Q: How does a nanobody hold a surface that mixes greasy and aromatic side chains with charges of both signs? The target here is a DUF4430 domain-containing protein from a Leptospiraceae bacterium, and the binder is a single-domain antibody. Both chains are numbered sequentially from their first residue.

Target sequence: MKAKWIIAILIVASLHCSPGEQSQSASGENSIEITLEGPSNAPEANKAIKVEFEEGTVLDLLLKTSSQGLLKFKYSGVGEKAFVESLQGVGPAGDGESGKYWIYSINGKLSNLGVGSQTIRGGDRLKWCYLSFAERNNCADK

Starting nanobody: QVQLVESGGGLVQPGRSLRLSCAASGYDLSKSWVAWYRQAPGKQRELVASITSADRTNYADSVKGRFTISRDNGKNTVYLQMNSLKPEDTAVYYCNVFVEDYWGQGTQVTVSS

Folding the sequences together gives this model.
């Protein structure tokens, strides 16, 4: 049931000079790959980024990405009840079988936890997918 | 081992109500996205209602306004209150946790005059 896909990370490098600045931590232990697979009509919700992050909750990570201007998100609630209302301007839409939601997987496994409860650490891969409930396994590795 | 047990089904006349229960052992439903599915004979399972870990709910169009999903974290149980039942609601009802493929035996609901 659980499976995950990985998306390439863009790193800006100078092909004409020494790539010293590319030496952002090459160790996955200090960074998290975040991939967004949003609706096709929202380009900003379809991207991949890499963020320095040691350890915390997924909410802590989202707050860091927001403070760095990398992602925009809105949430409500606190702790275990924190809920992502939108990510890159896209929120839940539709009902029942046609309803779409942001769901996420970590290292290819779907998470059943809210963003305020799910821990994550450097080296992990976080994928956000905008899917119906029936499609949820498309966010996980096979 | 995780076990989900559905109960509360039965034979009822159209227009009546039933309340289904999904009780778990070996799994904490209070932090879980939980869904009720149903499967009528010869049909695929379909989503009926879901409740997220933050208590946000979603319903199939065919049951909106008639069914209510809720949880009682003190009893580690999720409920489906089914009002104004119709013959089209006849099915085996299953609960399922979002990220695990744990299914119980289901509970039969039959709406017939």
């Amino acid at each position: 049931m659980k499976a995950k896909w990985i998306i390439a990370i863009l790193i800006v490098a100078s092909l004409h000079c020494s790539p010293g600045e590319q030496s952002q931590s090459a160790s996955g232990e200090n960074s998290i790959e975040i991939t967004l697979e949003g609706p096709s009509n929202a380009p900003e919700a379809n991207k991949a980024i890499k963020v320095e992050f040691e350890e915390g909750t997924v909410l802590d990570l989202l707050l860091k990405t927001s403070s760095q201007g990398l992602l925009k998100f809105k949430y409500s609630g606190v702790g275990e009840k924190a809920f992502v209302e939108s990510l890159q301007g896209v929120g839940p839409a539709g009902d029942g079988e046609s309803g779409k939601y942001w769901i996420y997987s970590i290292n290819g496994k779907l998470s059943n936890l809210g963003v305020g409860s799910q821990t994550i650490r450097g080296g992990d891969r976080l994928k956000w997918c905008y899917l119906s409930f029936a499609e949820r396994n498309n966010c996980a590795d096979k | 081992q995780v076990q989900l047990v559905e109960s509360g089904g039965g034979l009822v006349q159209p227009g009546r109500s039933l309340r289904l229960s999904c009780a778990a052992s070996g799994y904490d439903l209070s932090k879980s996205w939980v869904a009720w599915y149903r499967q009528a004979p010869g049909k695929q399972r379909e989503l009926v209602a879901s409740i997220t870990s933050a208590d946000r709910t979603n319903y199939a169009d065919s049951v909106k306004g008639r069914f209510t999903i809720s949880r009682d974290n003190g009893k580690n149980t999720v409920y489906l209150q089914m009002n104004s039942l119709k013959p089209e609601d006849t099915a085996v009802y299953y609960c399922n946790v979002f990220v695990e493929d744990y299914w119980g035996q289901g509970t039969q609901v039959t709406v017939s005059s």

A: The binder has to satisfy two kinds of chemistry at once. The target offers Y101, I103, L110 and F133 for nonpolar contact, but also the acids E80, E85, D95 and E97 and the bases K81 and R136. N112 and the backbone around G96 add hydrogen-bonding groups. In the starting model, binder W33 and F98 cover much of the greasy surface, while binder D55, R56 and K64 pair with target K81, E85 and D95. Every structure and every outcome discussed here is a computer prediction, not a laboratory measurement, so whether any of these designs binds is unknown.

Q: Take the double mutant S53Q+N58Y first. Both positions are in CDR2. How does it compare with the starting design as the baseline?

A: Predicted affinity stays about the same, so the baseline is unchanged. S53 has only slight contact with the target, whereas Q53 reaches the backbone of A82, rests against G114 and forms a backbone hydrogen bond to K81. At the other position, N58 touches D95 and Y101 and hydrogen-bonds to Y101 and the backbone of G96; Y58 keeps only the contact with Y101. The gains at 53 may offset the polar losses at 58, but the paired swaps can't be separated.

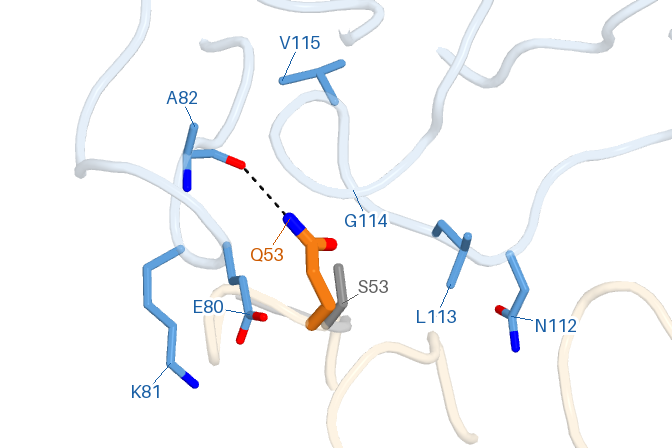
Close-up of S53Q, with the old side chain in gray, the new one in orange and target residues including K81, A82 and G114 in blue. Throughout, dashed lines are the polar contacts of just the one model drawn; the text goes by what most predictions agree on, which may be fewer bonds.

Q: Next is D55W, also in CDR2, which trades a small acid for a large aromatic. What happens?

A: Predicted affinity decreases, and D55 stays in the baseline. D55 forms a salt bridge with target K81. W55 has no reliably modelled position, so no replacement contact can be claimed for it. The likely reason for the drop is the lost negative charge opposite a lysine, which tryptophan can't supply.

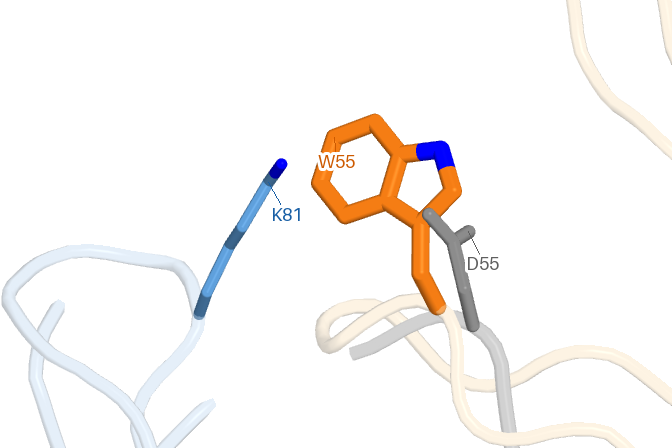
Close-up of D55W beside target residue K81.

Q: What about A35Y+F98W, which enlarges one side chain in CDR1 and another in CDR3?

A: This mutant takes a large drop in predicted affinity, and neither swap is kept. In the baseline, A35 sits against target F133. F98 touches I103, L110, N112, F133 and R136, and its backbone hydrogen-bonds to R136. Neither new side chain is placed with confidence, so the model can't show which contacts survive. Added bulk at an already occupied surface is a plausible problem, but the blame can't be divided between the two swaps.

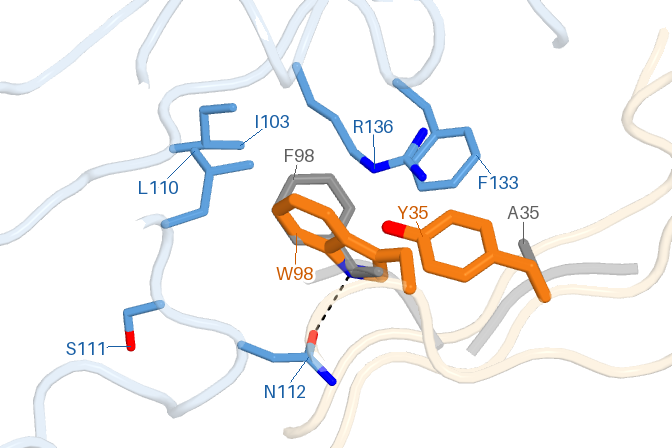
Close-up of A35Y and F98W, with target residues including I103, N112, F133 and R136.

Q: S30M changes a small polar residue in CDR1 to a longer, greasy one. Does that matter?

A: Predicted affinity is essentially unchanged, so S30 remains. Both S30 and M30 only graze target K81. The extra length brings no substantial new contact, which probably explains the flat result. Binder R71 now lies near K81, a pairing of like charges, but with no visible effect on the ranking.

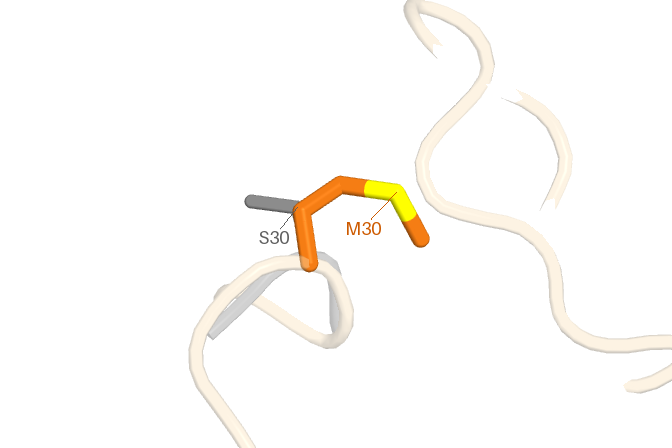
Close-up of S30M, where no target residue is close enough to be drawn.

Q: Y27S, at the start of CDR1, removes an entire aromatic ring. How does that mutant fare?

A: It holds level with the baseline in predicted affinity, and Y27 stays. Y27 hydrogen-bonds to target N112, while S27 has no lasting contact with the target. Binder V99 also loses its contact with S111. The bond from Y27 therefore seems to contribute little on its own, perhaps because other binder residues also engage N112.

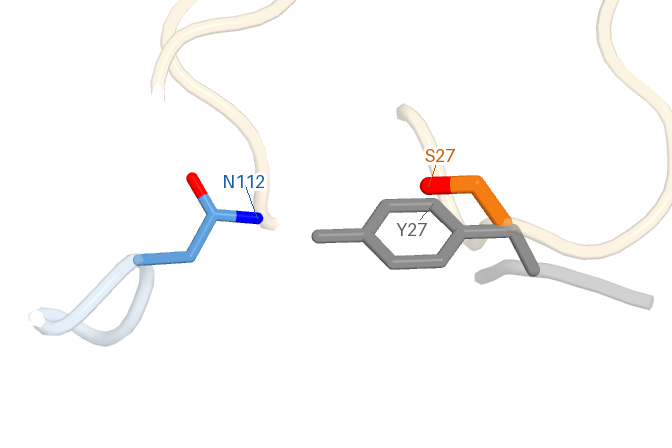
Close-up of Y27S near target residue N112.

Q: S50F, in CDR2, replaces a small polar side chain with an aromatic one. What is its effect?

A: Predicted affinity increases, and S50F enters the baseline. S50 touches target F133 alone; F50 reaches both F133 and Y101. The swap probably helps by putting a nonpolar surface against two aromatic residues. It has costs elsewhere: S32 exchanges its hydrogen bond to N112 for simple contact, and W33 no longer touches I103. The prediction favors the mutant despite those losses.

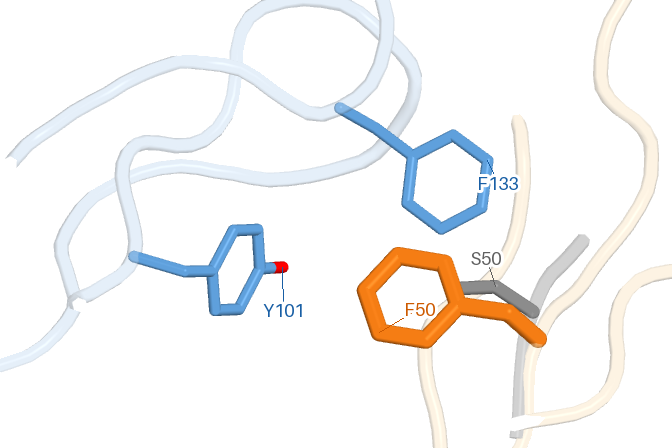
Close-up of S50F with target residues Y101 and F133.

Q: With F50 in place, try S53E+F98R. That puts an acid in CDR2 and a base in CDR3. Where does it land?

A: Predicted affinity decreases, so neither swap joins the baseline. E53 gains a backbone hydrogen bond to target K81 and touches G114, though the side chain of S53 already bonds to that glycine's backbone. R98 keeps contact with I103, N112, F133 and R136 but loses L110. It also gains hydrogen bonds around S111 and N112. A likely liability is placing a positive charge beside target R136 and among greasy residues, but the double mutant doesn't prove that F98R is responsible.

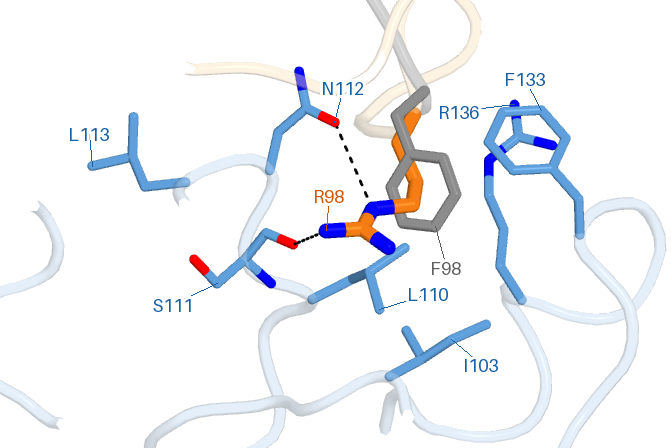
Close-up of F98R with target residues including I103, S111, N112, F133 and R136.

Q: Now S30R+F50L, made on that same baseline. It adds a charge in CDR1 and turns the CDR2 aromatic into a smaller aliphatic residue. What is the result?

A: Predicted affinity increases again, and both swaps are carried forward. L50 still touches target Y101 and F133, as F50 does. R30, like S30, has only marginal contact with K81. Elsewhere, N58 gains a hydrogen bond to the backbone of G94 and F98 gains contact with S111, while W33 loses a backbone hydrogen bond with N112. Leucine may fit the space more easily than phenylalanine, but the contacts don't settle which swap brings the gain.

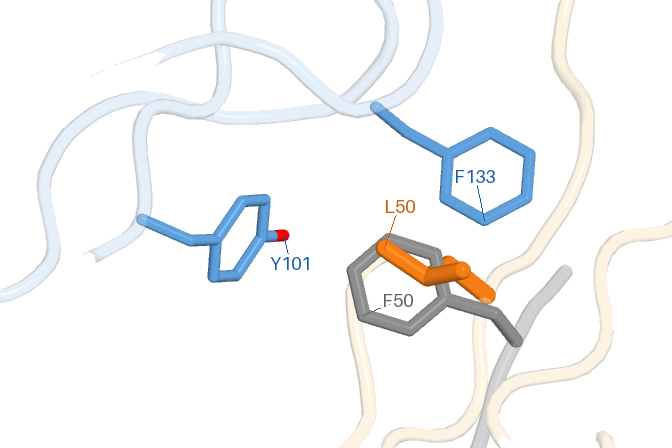
Close-up of F50L with target residues Y101 and F133.

Q: The baseline now carries R30 and L50. What does D55T do, given that threonine is polar but uncharged?

A: Predicted affinity decreases, and D55 is retained. D55 touches target K81 and forms a salt bridge with it; T55 has no steady contact with the target. Binder R56 also loses its hydrogen bond to S76. Loss of the acidic charge is the simplest explanation, since a neutral threonine can't form that salt bridge.

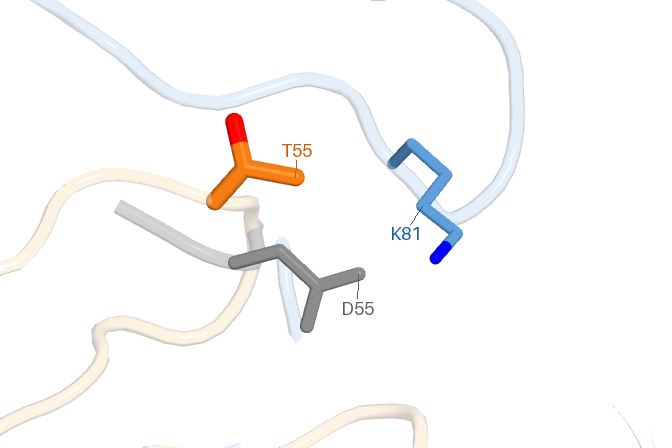
Close-up of D55T beside target residue K81.

Q: R30S+K31L changes two neighbors in CDR1, removing both positive charges. How does the mutant compare?

A: It loses heavily in predicted affinity, so R30 and K31 both stay. S30 and R30 alike have only slight contact with target K81. K31 lies loosely near E80, N112 and L113, while L31 makes firmer contact with E80. That contact pairs a greasy side chain with an acid, a poor chemical match that may contribute. Still, the local changes don't fully explain so large a drop, and the two swaps remain tied together.

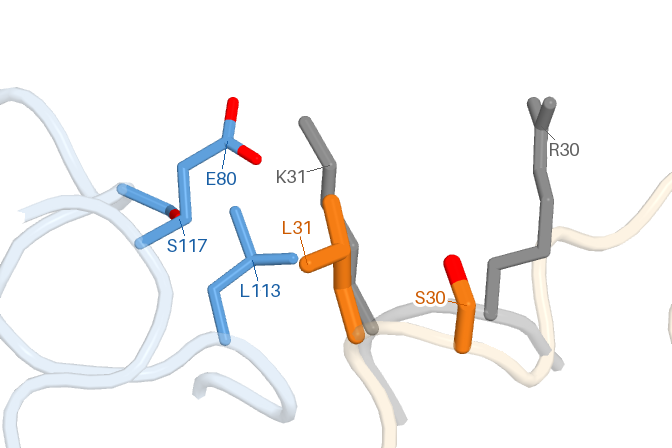
Close-up of R30S and K31L, with target residues E80, L113 and S117.

Q: S32I, also in CDR1, exchanges a hydroxyl for a branched greasy side chain. What follows?

A: Predicted affinity decreases, and S32 remains in the baseline. S32 hydrogen-bonds to target N112; I32 merely touches it. Binder Y27 loses its own hydrogen bond to N112 as well, and the backbone of V97 loses one to R136. Isoleucine can't replace the serine side chain's hydrogen bond, which is a reasonable source of the loss, even though K31 gains contact with E80.

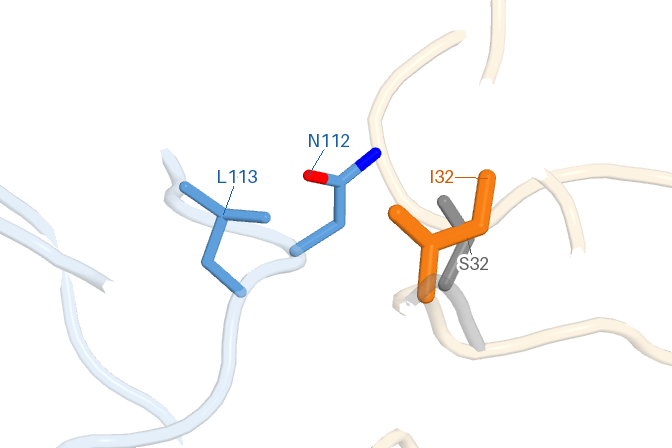
Close-up of S32I with target residues N112 and L113.

Q: What if Y59A trims the tyrosine at the end of CDR2 to a methyl group?

A: The mutant has lower predicted affinity, so Y59 is kept. In the baseline, the backbone of Y59 shares a hydrogen bond with the backbone of target G96. With A59 that bond disappears and only faint contact with G96 remains. Because the lost bond belongs to the backbone, the side chain's influence is probably indirect. Small contact gains by S32 and V99 don't rescue the ranking.

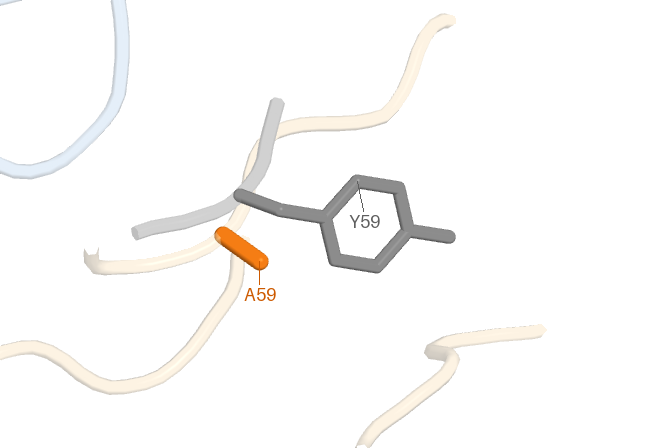
Close-up of Y59A, where no target residue is close enough to be drawn.

Q: L50S puts a small polar residue back at position 50, this time with R30 present. What does the prediction say?

A: Predicted affinity decreases sharply, and L50 stays. L50 rests against target Y101 and F133, whereas S50 has only weak contact with Y101. Binder N58 also loses its hydrogen bond to the backbone of G94. The likely cause is the loss of nonpolar surface facing two aromatic residues. This single swap shows that leucine is favored over serine in this baseline.

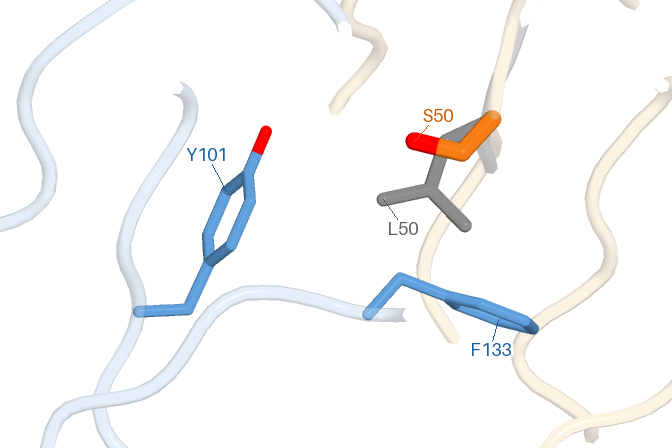
Close-up of L50S with target residues Y101 and F133.

Q: At position 32 again, S32H offers a larger side chain that can still hydrogen-bond. Does it hold up?

A: No, predicted affinity decreases, and S32 remains. H32 keeps the hydrogen bond to target N112 and adds contact with N112 and L113. Binder V99 loses contact with L110, but the listed contacts alone don't explain the decline. Histidine's greater size may be a disadvantage here.

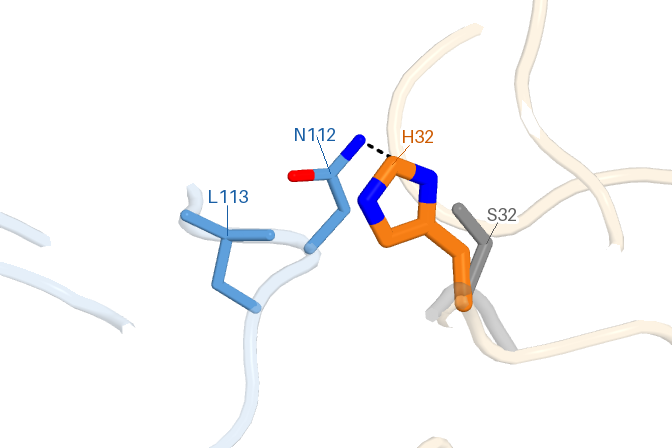
Close-up of S32H with target residues N112 and L113.

Q: V99I, in CDR3, adds just one carbon to a greasy side chain. Is that enough to shift the ranking?

A: Predicted affinity barely moves, so V99 stays. V99 touches target L110 and N112; I99 keeps both and adds S111. Binder L47 also gains contact with F133, and D101 forms a salt bridge with R136. These additions bring no clear predicted benefit. Valine and isoleucine are chemically similar, which fits the near tie.

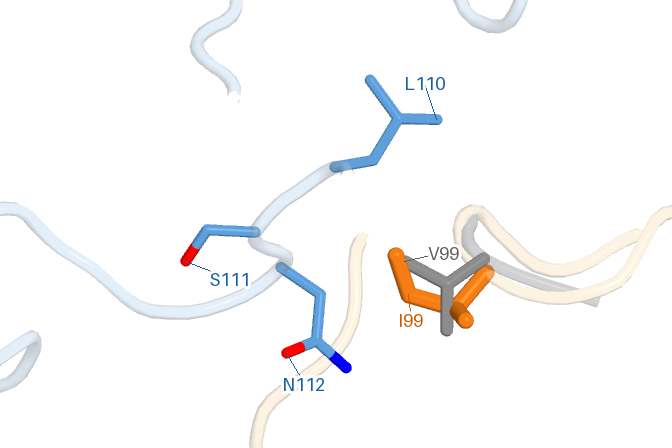
Close-up of V99I with target residues L110, S111 and N112.

Q: F98W now appears on its own in CDR3, one large aromatic for another. How does it do?

A: Predicted affinity decreases, and F98 is retained. W98 preserves every listed contact of F98: I103, L110, S111, N112, F133 and R136, plus the backbone hydrogen bond to R136. Elsewhere, E100 gains a hydrogen bond to target N137 while V99 loses contact with N112. The contacts leave the decrease largely unexplained; tryptophan's extra bulk is one possible cause.

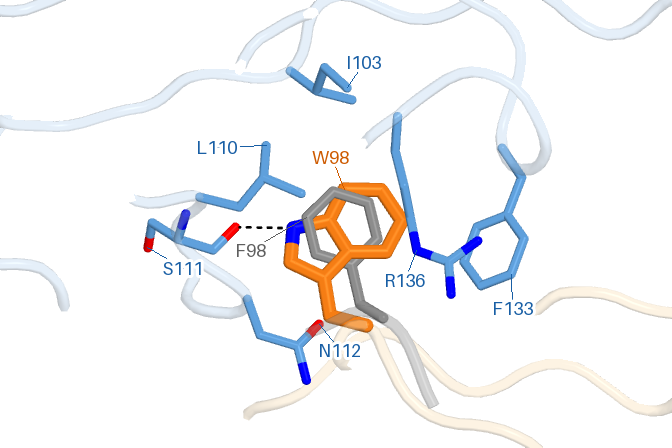
Close-up of F98W with target residues including I103, L110, N112, F133 and R136.

Q: K31R+N58T keeps the charge in CDR1 but shortens a polar side chain in CDR2. What is the outcome?

A: The mutant falls below the baseline in predicted affinity, so K31 and N58 both stay. R31 gains a salt bridge with target E80, where K31 has only loose contact. N58, however, contacts D95 and Y101 and hydrogen-bonds to Y101 and to the backbones of G94 and G96. T58 keeps the bond to G96 and gains one to D95, but loses the others. The smaller side chain's reduced reach may outweigh the new salt bridge, though the swaps aren't tested separately.

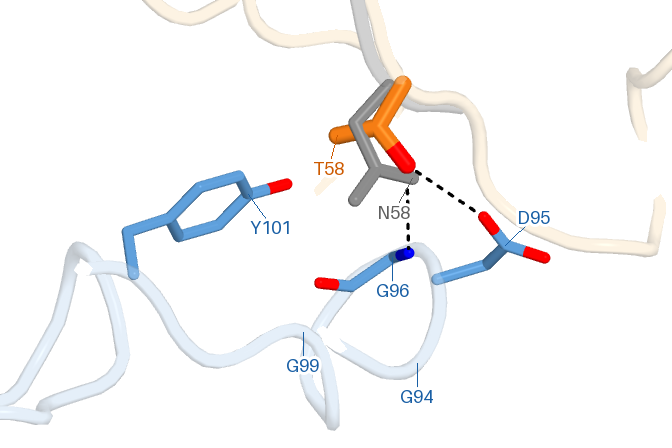
Close-up of N58T with target residues including G94, D95, G96 and Y101.

Q: And R30Y+Y59H, which places an aromatic in CDR1 and removes one from CDR2?

A: Predicted affinity decreases, and neither swap is adopted. Y30 gains contact and a hydrogen bond with target E80, plus a backbone hydrogen bond to K81, all beyond R30's slight contact. H59 loses the backbone hydrogen bond with G96 and keeps only marginal contact there. That loss may outweigh the gains at position 30, but the pair leaves the cause uncertain.

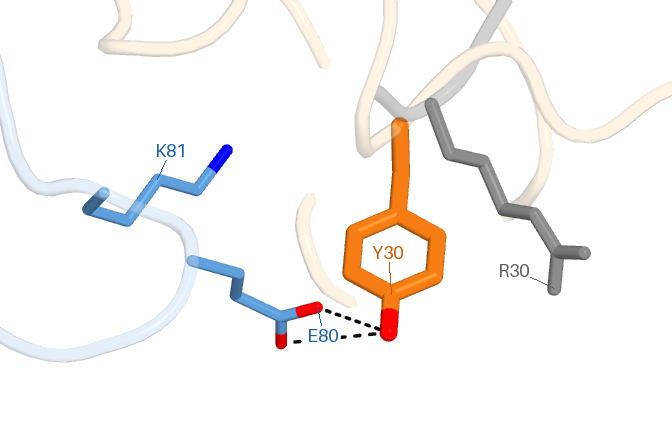
Close-up of R30Y with target residues E80 and K81.

Q: Which design stands best overall, and how does it differ from the start?

A: The best is the S30R+S50L design, reached through S50F and then S30R+F50L. Its predicted affinity is far higher than that of the starting nanobody, and its interface is modelled with confidence.

Final nanobody: QVQLVESGGGLVQPGRSLRLSCAASGYDLRKSWVAWYRQAPGKQRELVALITSADRTNYADSVKGRFTISRDNGKNTVYLQMNSLKPEDTAVYYCNVFVEDYWGQGTQVTVSS

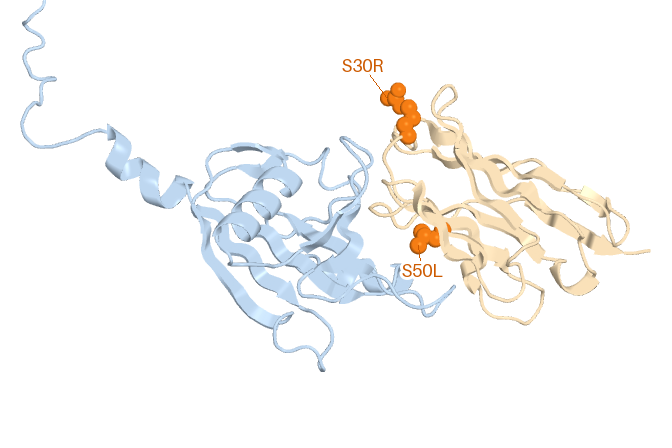
The whole final complex, with the target in pale blue, the binder in pale orange and the side chains that differ from the start, R30 and L50, as orange spheres.

Q: What, then, does this target want from a binder?

A: The predictions favor a greasy side chain at binder position 50, facing target Y101 and F133. Both phenylalanine and leucine outrank serine there, but leucine's edge over phenylalanine is unproven because S30R arrives with it. At 55 they favor an acid opposite K81, since tryptophan and threonine each lose ground. Position 98 suits phenylalanine: tryptophan alone is worse, and arginine does poorly alongside S53E.

Small, polar S32 is preferred near N112, over both greasy isoleucine and larger histidine. Y59 is worth keeping for its backbone link to G96, and N58 looks useful for its polar reach, although N58Y is neutral when paired with S53Q. Positions 27 and 99 are more forgiving in the swaps tried. The value of R30, K31 and A35 is less certain, because their unfavorable swaps come in pairs.

Binder R56 and K64 form salt bridges with target E85 and D95, so keeping them is sensible, though neither is tested. The main things to avoid are losing the acid at 55, putting a small polar residue at 50, and adding bulk at 98 or 32. New contacts alone are a poor guide: several mutants gain them and still rank lower.